Client: A glutamate stands out as the only acidic residue in a helical patch of my target, Streptomyces 5-carboxymethyl-2-hydroxymuconate Delta-isomerase.

The target sequence is: MPHLVLEYSGNVRDSFDPTAVLAEVHTALTTAGGFRPQDFKSRAVRLDTYAVGDGSREQSFANLDVRTFAGKSPETKAALAEAALAVLTRAFAQTMSETSCDVSVQVTELDRASYARARSEHA

My starting nanobody is: QVQLQESGGGLVQAGSSLRLACAATGSPFIFYALGWYRQAPGKQRGMVAIIDFIGKIKYADSVKGRFTISRDNAKNTVYLQMNSLKPEDTATYYCHAKRKVYRPGETKNPEYWGQGTQVTVSS

Here is the predicted structure of the unmutated complex.
């Protein structure tokens, strides 16, 4: 753990490698503290179906959900969110300049009692 | 809390160039809309140039083609290159920063001003 989910509307204008963006997010979160690079499991999803606001104008969005165990201080969670947001605002810079675009990050805390994991190793 | 410090003002002759700098402490500039404003004695403070956090730039009509705003997020600094200076450019120049990251429970879009640097252009 942690698990990262990057979701963005299909109308974004930027052309980027989603895997490279996720790797930059991993680095940013590791630097901000509390994570080891080997523990991340991340995905990026371009959304074909989405709705933004009341639909009166075209908008775009990107959202990153950082799923982690409960117990981090509010200050640490804020620092993690801002560190990831810096990566996303760079990755979606063209979309943000050309459209009405909302980019956000949230840290979602999990209760350890509701989490289980099985792991295999293969050399 | 952001603190802004301007530098680079002075007394110059018409036709000369100056470069203003504004350095910030307390928070990274990456999430700020940054700007330069000026106020001559007896006048209201007016916008000179704005660069938003994604790099979109706006200039006052009176300075277009002569002034260039830029930002260096790594140095937490915004610059105003002023070329072909005119006596009408004489004013106190103020750095302005407006944060574009929203957090629930914080003051929405806090703004910060520098103390100003004097630019005097003699004919």
């Amino acid at each position: 753990m942690p698990h990262l989910v990057l979701e963005y509307s299909g109308n974004v204008r930027d052309s980027f490698d989603p895997t490279a963006v996720l790797a930059e997010v991993h680095t940013a979160l590791t630097t901000a503290g509390g994570f080891r690079p080997q523990d991340f499991k991340s995905r990026a999803v371009r959304l074909d179906t989405y709705a933004v606001g009341d639909g009166s104008r075209e908008q775009s969005f990107a959202n990153l959900d950082v799923r982690t165990f409960a117990g981090k201080s509010p200050e640490t969670k804020a620092a993690l969110a801002e560190a990831a947001l810096a990566v996303l605002t760079r990755a979606f810079a063209q979309t943000m300049s050309e459209t009405s675009c909302d980019v956000s990050v949230q840290v979602t805390e999990l209760d350890r009692a509701s989490y289980a994991r099985a792991r295999s190793e293969h050399a | 809390q952001v603190q802004l410090q301007e530098s680079g003002g002075g007394l110059v002759q018409a036709g000369s160039s100056l470069r203003l700098a504004c350095a910030a402490t307390g928070s990274p500039f990456i999430f700020y809309a940054l700007g330069w404003y000026r106020q001559a004695p007896g006048k209201q403070r007016g916008m000179v140039a704005i660069i938003d956090f994604i790099g979109k730039i706006k200039y006052a009509d009176s300075v277009k083609g002569r002034f260039t705003i830029s930002r260096d997020n790594a140095k937490n600094t915004v610059y105003l290159q002023m070329n072909s200076l005119k006596p009408e450019d004489t004013a106190t120049y103020y750095c302005h920063a407006k944060r574009k990251v929203y957090r629930p429970g914080e003051t929405k879009n806090p703004e910060y001003w520098g103390q100003g640097t004097q630019v005097t252009v003699s004919s």

Consultant: All structures and outcomes here are computed rather than measured, so real binding may differ. With each chain numbered sequentially, that glutamate is target Glu82, which forms a salt bridge with Arg99 in the binder's CDR3 loop. CDR1 lies against target Glu82, Leu85 and Ala86, while CDR2 reaches target Thr89, Met96 and Ser97.

Client: Binder Ile54 rests on target Met96 and Ser97, Arg99 has that bridge, and Arg103 grazes target Ala78 and Glu82. With I54F, R99Y and R103Q, is binding tightened or loosened?

Consultant: Loosened, by the look of the prediction. No reliable pose emerges, so contacts cannot explain why.

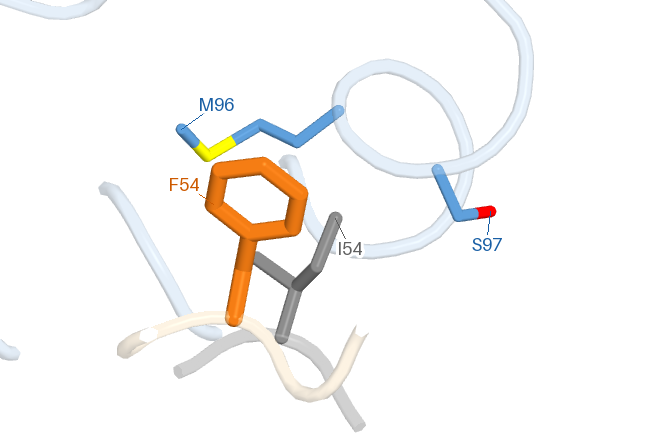
I54F beside target Met96 and Ser97, with the old side chain gray, the new one orange and target residues blue. Here and below, any dashes link polar atoms that lie close in one sampled model; the discussion ignores those that don't recur across predictions.

Client: Binder Phe53 lies on target Thr89 and Met96. Does F53V, with R99K and R103L at those same arginines, impair binding?

Consultant: Yes, predicted binding is impaired. The binder's placement is uncertain, and the cause stays open.

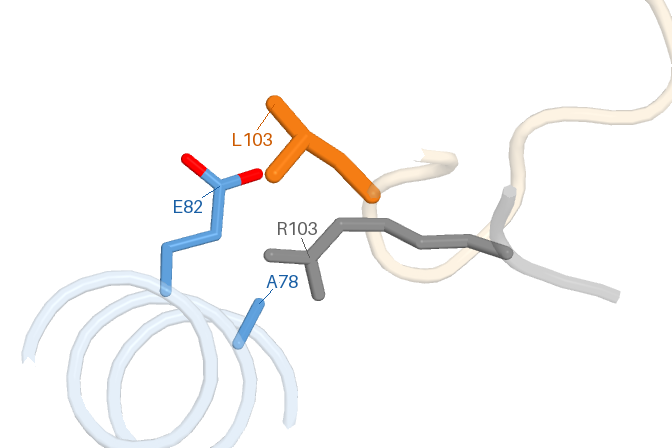
R103L near target Ala78 and Glu82, with the variant overlaid on the earlier pose.

Client: Binder Phe31 covers target Glu82, Leu85 and Ala86. Up, down, or flat: binding after F31Y, plus F53S and I54F in CDR2?

Consultant: Down, as modelled, with no trustworthy pose. Both variants containing I54F fare worse, but neither isolates it.

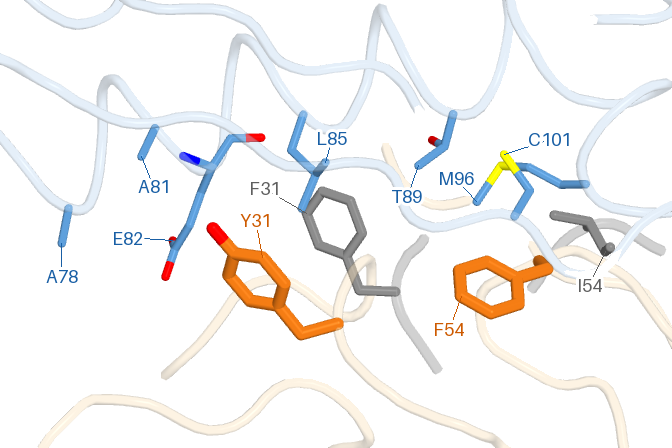
F31Y and I54F among target residues including Glu82, Leu85, Thr89 and Met96.

Client: Binder Ile30 touches target Ala86, and Lys56 hydrogen-bonds to the backbone of target Ser97. Is the variant with I30F, F31Y and K56Y going to bind worse?

Consultant: Yes, worse, the prediction says. The added bulk may be hard to fit, though without a dependable pose that is a guess.

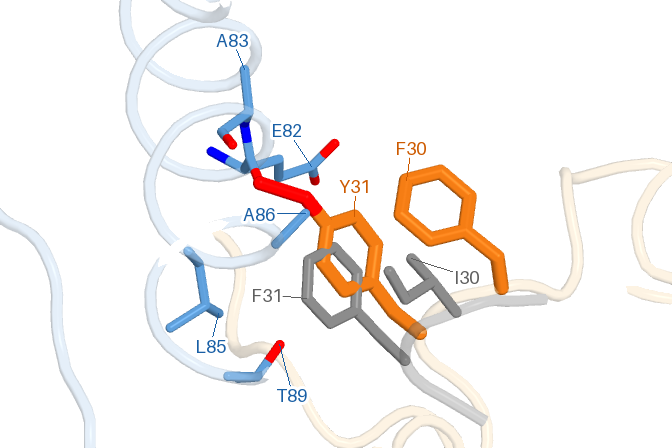
F31Y and I30F near target Glu82, Leu85, Ala86 and Thr89.

Client: Briefly, at three contacts already described: F31V, F53Q and R99Y, and binding?

Consultant: No real effect is predicted. Val31 loses target Leu85 and Gln53 only brushes target Thr89, but Tyr99 lies against target Glu82 and hydrogen-bonds to it, perhaps compensating. The starting nanobody remains the best design so far.

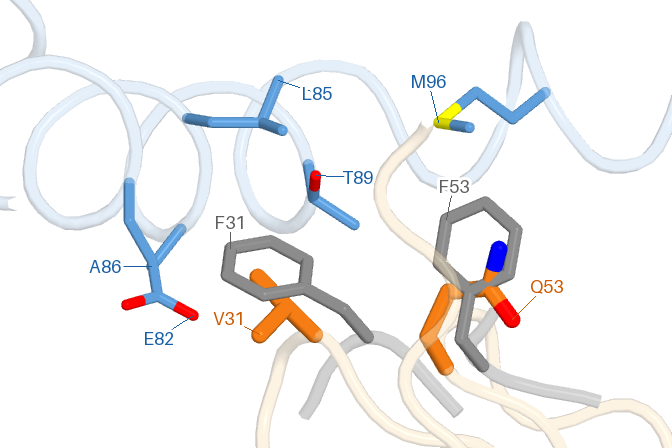
F31V and F53Q with target Glu82, Leu85, Ala86, Thr89 and Met96.

Client: Unlike Phe31, binder Pro28 and Thr107 make no lasting contact. With P28Y, F31L and T107S, is binding tightened or loosened?

Consultant: Tightened, going by the model. Tyr28 spreads over target Glu82, Ala83 and Ala86, Leu31 holds target Leu85 and Ala86, and Ile30 gains target Thr89 and Arg90. Ser107 stays clear. Small alanines plausibly leave room for a ring against the helix, though no substitution is isolated. All three carry forward.

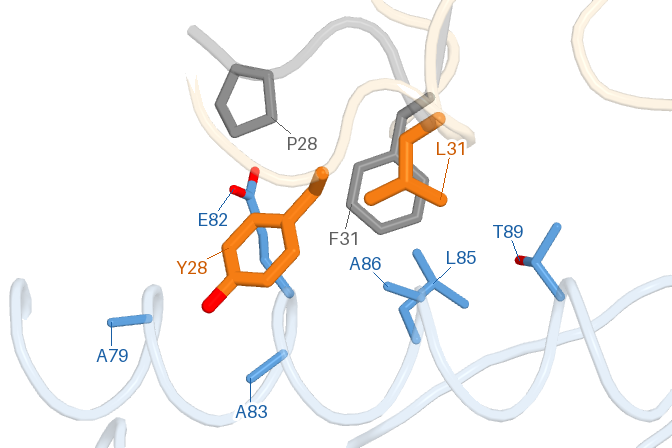
F31L and P28Y with target Glu82, Ala83, Leu85 and Ala86.

Client: Binder Phe53 and Ile54 share target Met96, while Tyr102 has no stable partner. Do F53L, I54V and Y102E impair binding?

Consultant: No, they improve predicted binding. Leu53 keeps target Thr89, Val54 adds target Ala93 to Met96 and Ser97, and Glu102 stays off the interface. Smaller side chains may let CDR2 settle more comfortably. This becomes the best design so far.

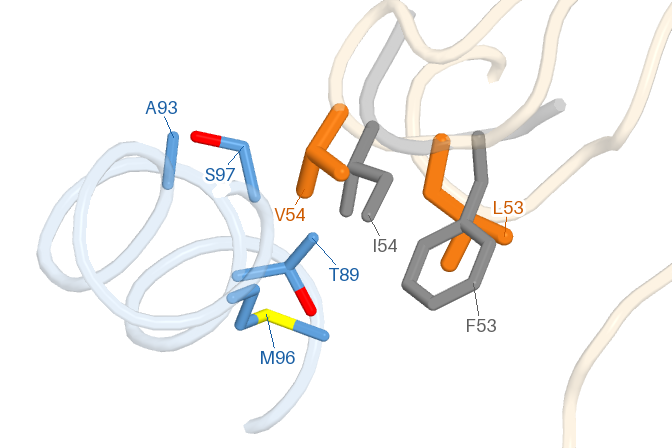
I54V and F53L with target Thr89, Ala93, Met96 and Ser97.

Client: Binder Tyr28 and Arg99 both meet target Glu82, and Lys56 holds target Ser97. Up, down, or flat after Y28T, K56L and R99F?

Consultant: Flat, as computed, so none is kept. Thr28 only skims the helix, and Leu56 touches target Ser97 without the hydrogen bond. Binder Phe99 and Arg103 both press against target Glu82, possibly offsetting those losses.

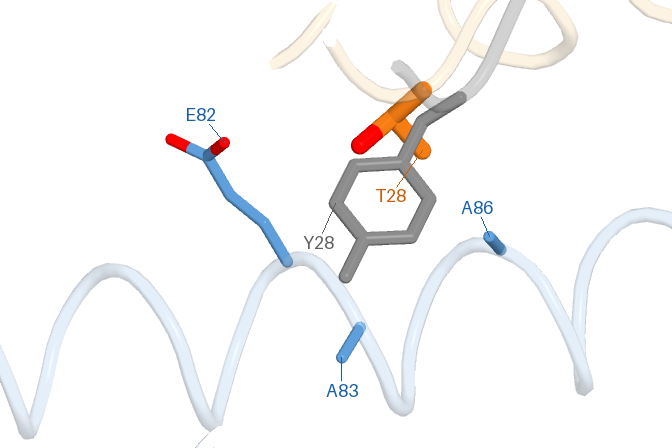
Y28T with target Glu82, Ala83 and Ala86.

Client: Binder Ile30 spans target Ala86, Thr89 and Arg90, Leu53 meets target Thr89, and Arg103 now rests on target Ala78. Will the variant with I30N, L53H and R103K bind worse?

Consultant: No, about equally in the prediction. His53 and Lys103 make only glancing contact, while Asn30 hydrogen-bonds to target Arg90 and the Ala86 backbone. Polar bonds may make up for lost packing. The best design so far stands.

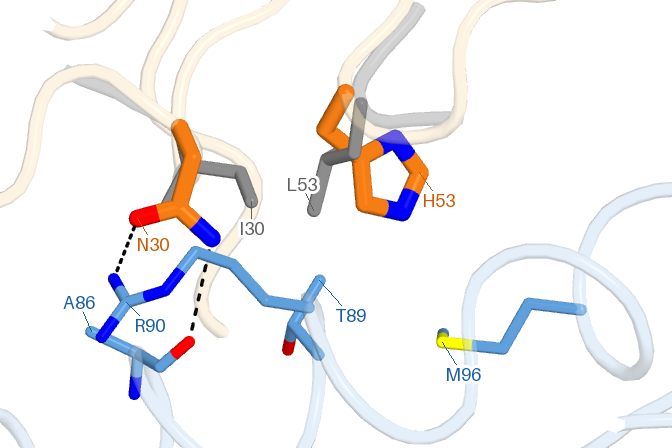
I30N and L53H with target Ala86, Thr89, Arg90 and Met96.

Client: Binder Leu31 now touches target Leu85, Ala86 and Thr89, and shares target Glu82 with binder Tyr28 and Arg99. Briefly: Y28H, L31F and R99K, and binding?

Consultant: They are predicted to impair it greatly. Lys99 keeps the salt bridge, but His28 loses its hold, and neither Phe31 nor Ile30 packs against target Thr89. A poorer CDR1 fit seems the likely reason.

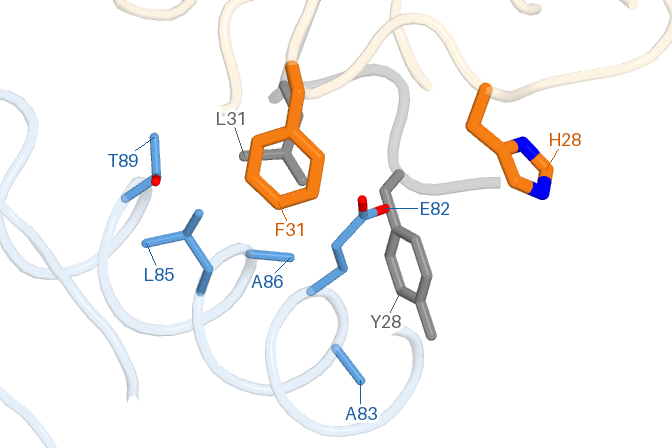
L31F and Y28H with target Glu82, Ala83, Leu85, Ala86 and Thr89.

Client: Binder Val54 sits among target Ala93, Met96 and Ser97, with the CDR3 arginines on target Glu82 and Ala78. Do V54F, R99F and R103W tighten or loosen binding?

Consultant: They loosen it greatly, by the look of the model. Trp103 covers target Ala78, Ala81 and Glu82, but Phe99 hardly reaches that glutamate and Leu31 leaves it. Phe54 misses target Ala93, and Lys56 releases target Ser97. A ring at 54 may displace CDR2.

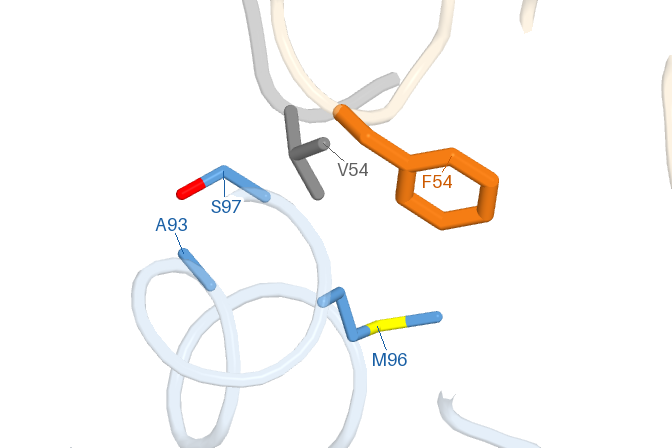
V54F with target Ala93, Met96 and Ser97.

Client: Binder Tyr28 and Ile30 share target Ala86, and Arg99 still has its bridge. Do Y28L, I30L and R99D impair binding?

Consultant: Yes, modelled binding is impaired. Leu28 and Asp99 have no lasting partners, and Leu30 keeps only target Ala86. Binder Lys56 and Arg103 also lose packing, although Val101 gains target Glu82. Thinner CDR1 coverage may contribute, as may repulsion between Asp99 and that glutamate.

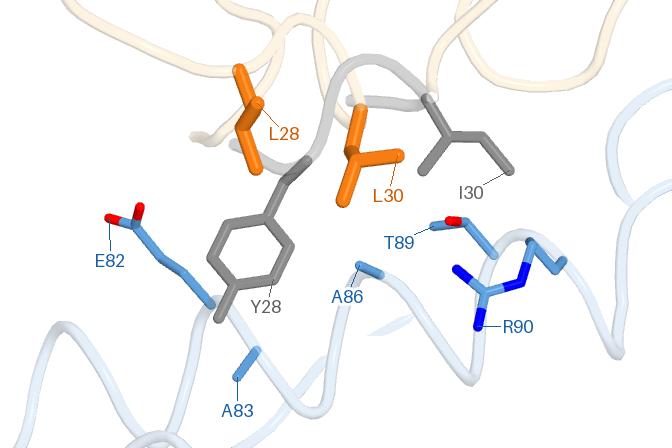
I30L and Y28L with target Glu82, Ala83, Ala86, Thr89 and Arg90.

Client: Binder Ile57 and Lys98 are off the interface, while Arg99 pairs with target Glu82. Up, down, or flat after I57T, K98L and R99S?

Consultant: Up, in the prediction, and all three carry forward. None of the new residues touches the target consistently, though binder Val101 gains target Glu82. The contacts don't really explain the gain, but the bridge from position 99 appears dispensable.

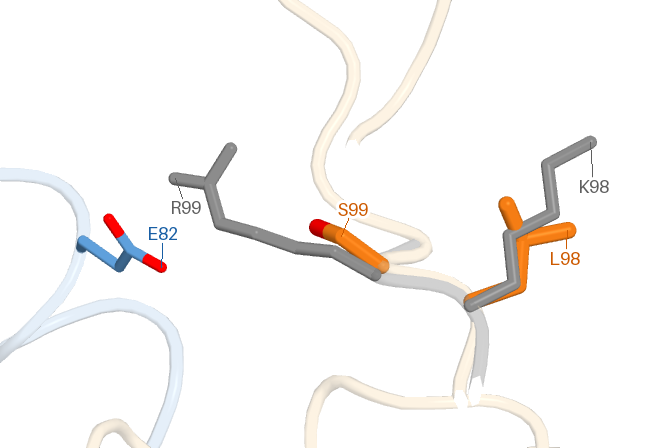
R99S and K98L with target Glu82.

Client: Binder Leu31 and Val101 both touch target Glu82 and Leu85, and Val54 lies on target Met96 and Ser97. Is the variant with L31I, V54I and V101I going to bind worse?

Consultant: Yes, far worse, as computed. Ile54 and Ile101 keep those partners, and binder Ser27 gains a hydrogen bond to target Glu82. However, Ile31 loses target Ala86 and Lys56 loses target Ser97. Even conservative changes in branching and size may shift a snug fit.

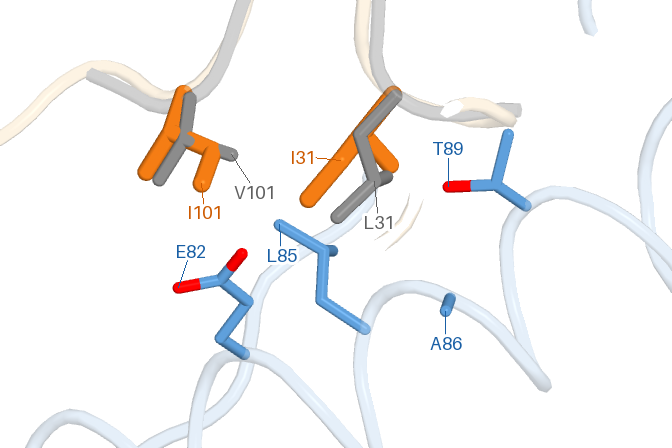
L31I and V101I with target Glu82, Leu85, Ala86 and Thr89.

Client: Binder Leu53 now only grazes target Thr89 and Met96, while Val54 and Lys56 share target Ser97. Briefly: L53Q, V54L and K56V, and binding?

Consultant: They impair it, according to the model. Gln53 brushes target Thr89, Leu54 keeps only target Met96, and Val56 falls out of contact. Leaving target Ser97 uncovered is a plausible cause.

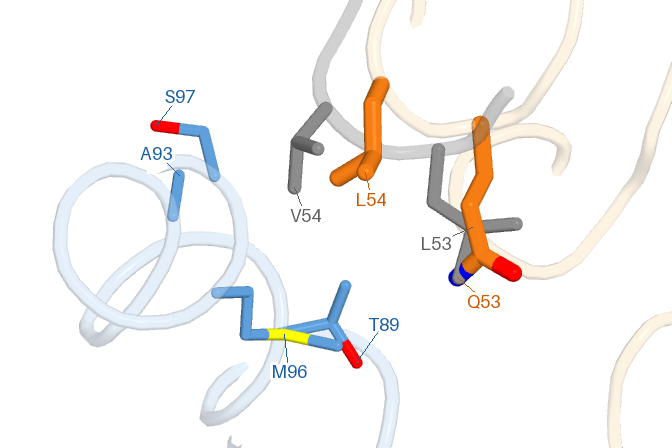
V54L and L53Q with target Thr89, Ala93, Met96 and Ser97.

Client: Binder Tyr28 covers target Glu82, Ala83 and Ala86, Leu53 is marginal, and Leu34 has no regular contact. With Y28F, L34M and L53F, is binding tightened or loosened?

Consultant: Loosened, the prediction suggests. Phe28 keeps the tyrosine's partners, Met34 stays clear, and Phe53 lies on target Thr89 and Met96. Yet Lys56 detaches from target Ser97, which may outweigh the added packing.

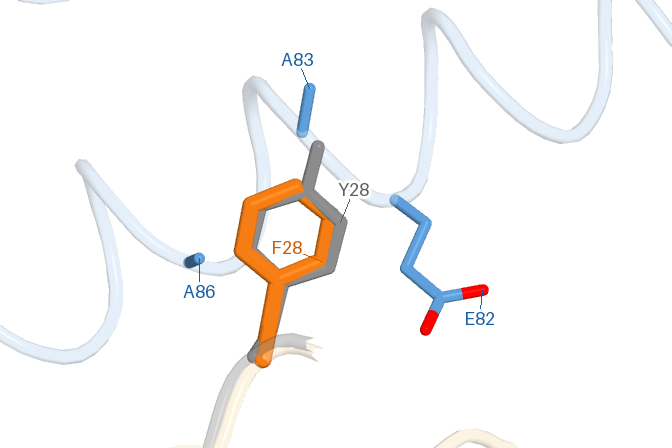
Y28F with target Glu82, Ala83 and Ala86.

Client: Binder Tyr28, Ile30 and Leu31 follow the helix from target Glu82 to Arg90. Do Y28L, I30P and L31Y impair binding?

Consultant: Yes, predicted binding is severely impaired, and no credible pose remains. Proline may distort the loop while both other contacts change shape.

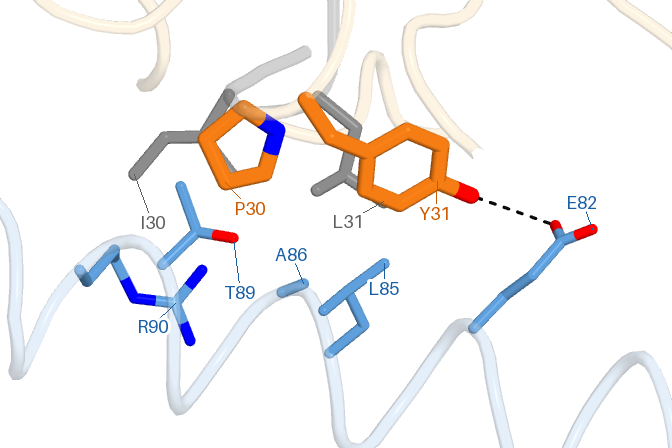
L31Y and I30P with target Glu82, Leu85, Ala86, Thr89 and Arg90.

Client: Binder Tyr28 lies along that helix, while Leu34 and Glu102 stay off it. Up, down, or flat after Y28P, L34M and E102T?

Consultant: Down, as modelled. Pro28 reaches only target Ala86, and Met34 and Thr102 add no contact. Losing the ring is the likeliest reason, though indirect effects remain possible.

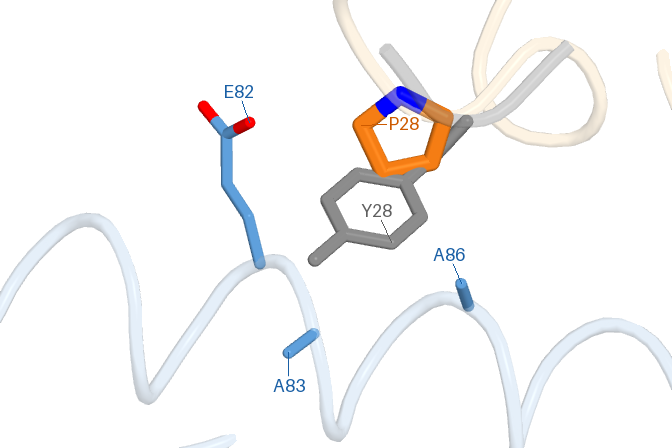
Y28P with target Glu82, Ala83 and Ala86.

Client: Which design comes out best overall?

Consultant: The one combining P28Y, F31L, F53L, I54V, I57T, K98L, R99S, Y102E and T107S. It is predicted to bind far better than the start, with moderate confidence in its interface.

Its sequence is: QVQLQESGGGLVQAGSSLRLACAATGSYFILYALGWYRQAPGKQRGMVAIIDLVGKTKYADSVKGRFTISRDNAKNTVYLQMNSLKPEDTATYYCHALSKVERPGESKNPEYWGQGTQVTVSS

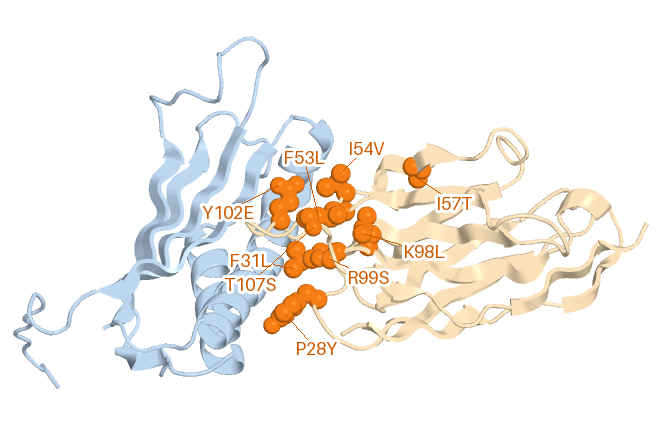
The final complex, with the target pale blue, the binder pale orange and side chains that differ from the start as orange spheres.

Client: What does this target want from a binder?

Consultant: The predictions favor close packing along the helix from target Glu82 to Arg90, using tyrosine at binder position 28, isoleucine at 30 and leucine at 31. Hydrogen-bonding asparagine also seems tolerated at 30. In CDR2, they favor compact Val54 against target Met96 and Ser97, with Lys56 bonding to that serine's backbone. In CDR3, Val101 covers target Glu82 and Leu85, and Arg103 supplies the final design's salt bridge to that glutamate, while position 99 can be small and neutral.

Because substitutions come in groups, each preference is an inference. With that caution, the predictions argue against enlarging position 54, putting tyrosine or isoleucine at 31, removing the ring at 28 without compensating contacts, and pulling CDR2 away from target Ser97.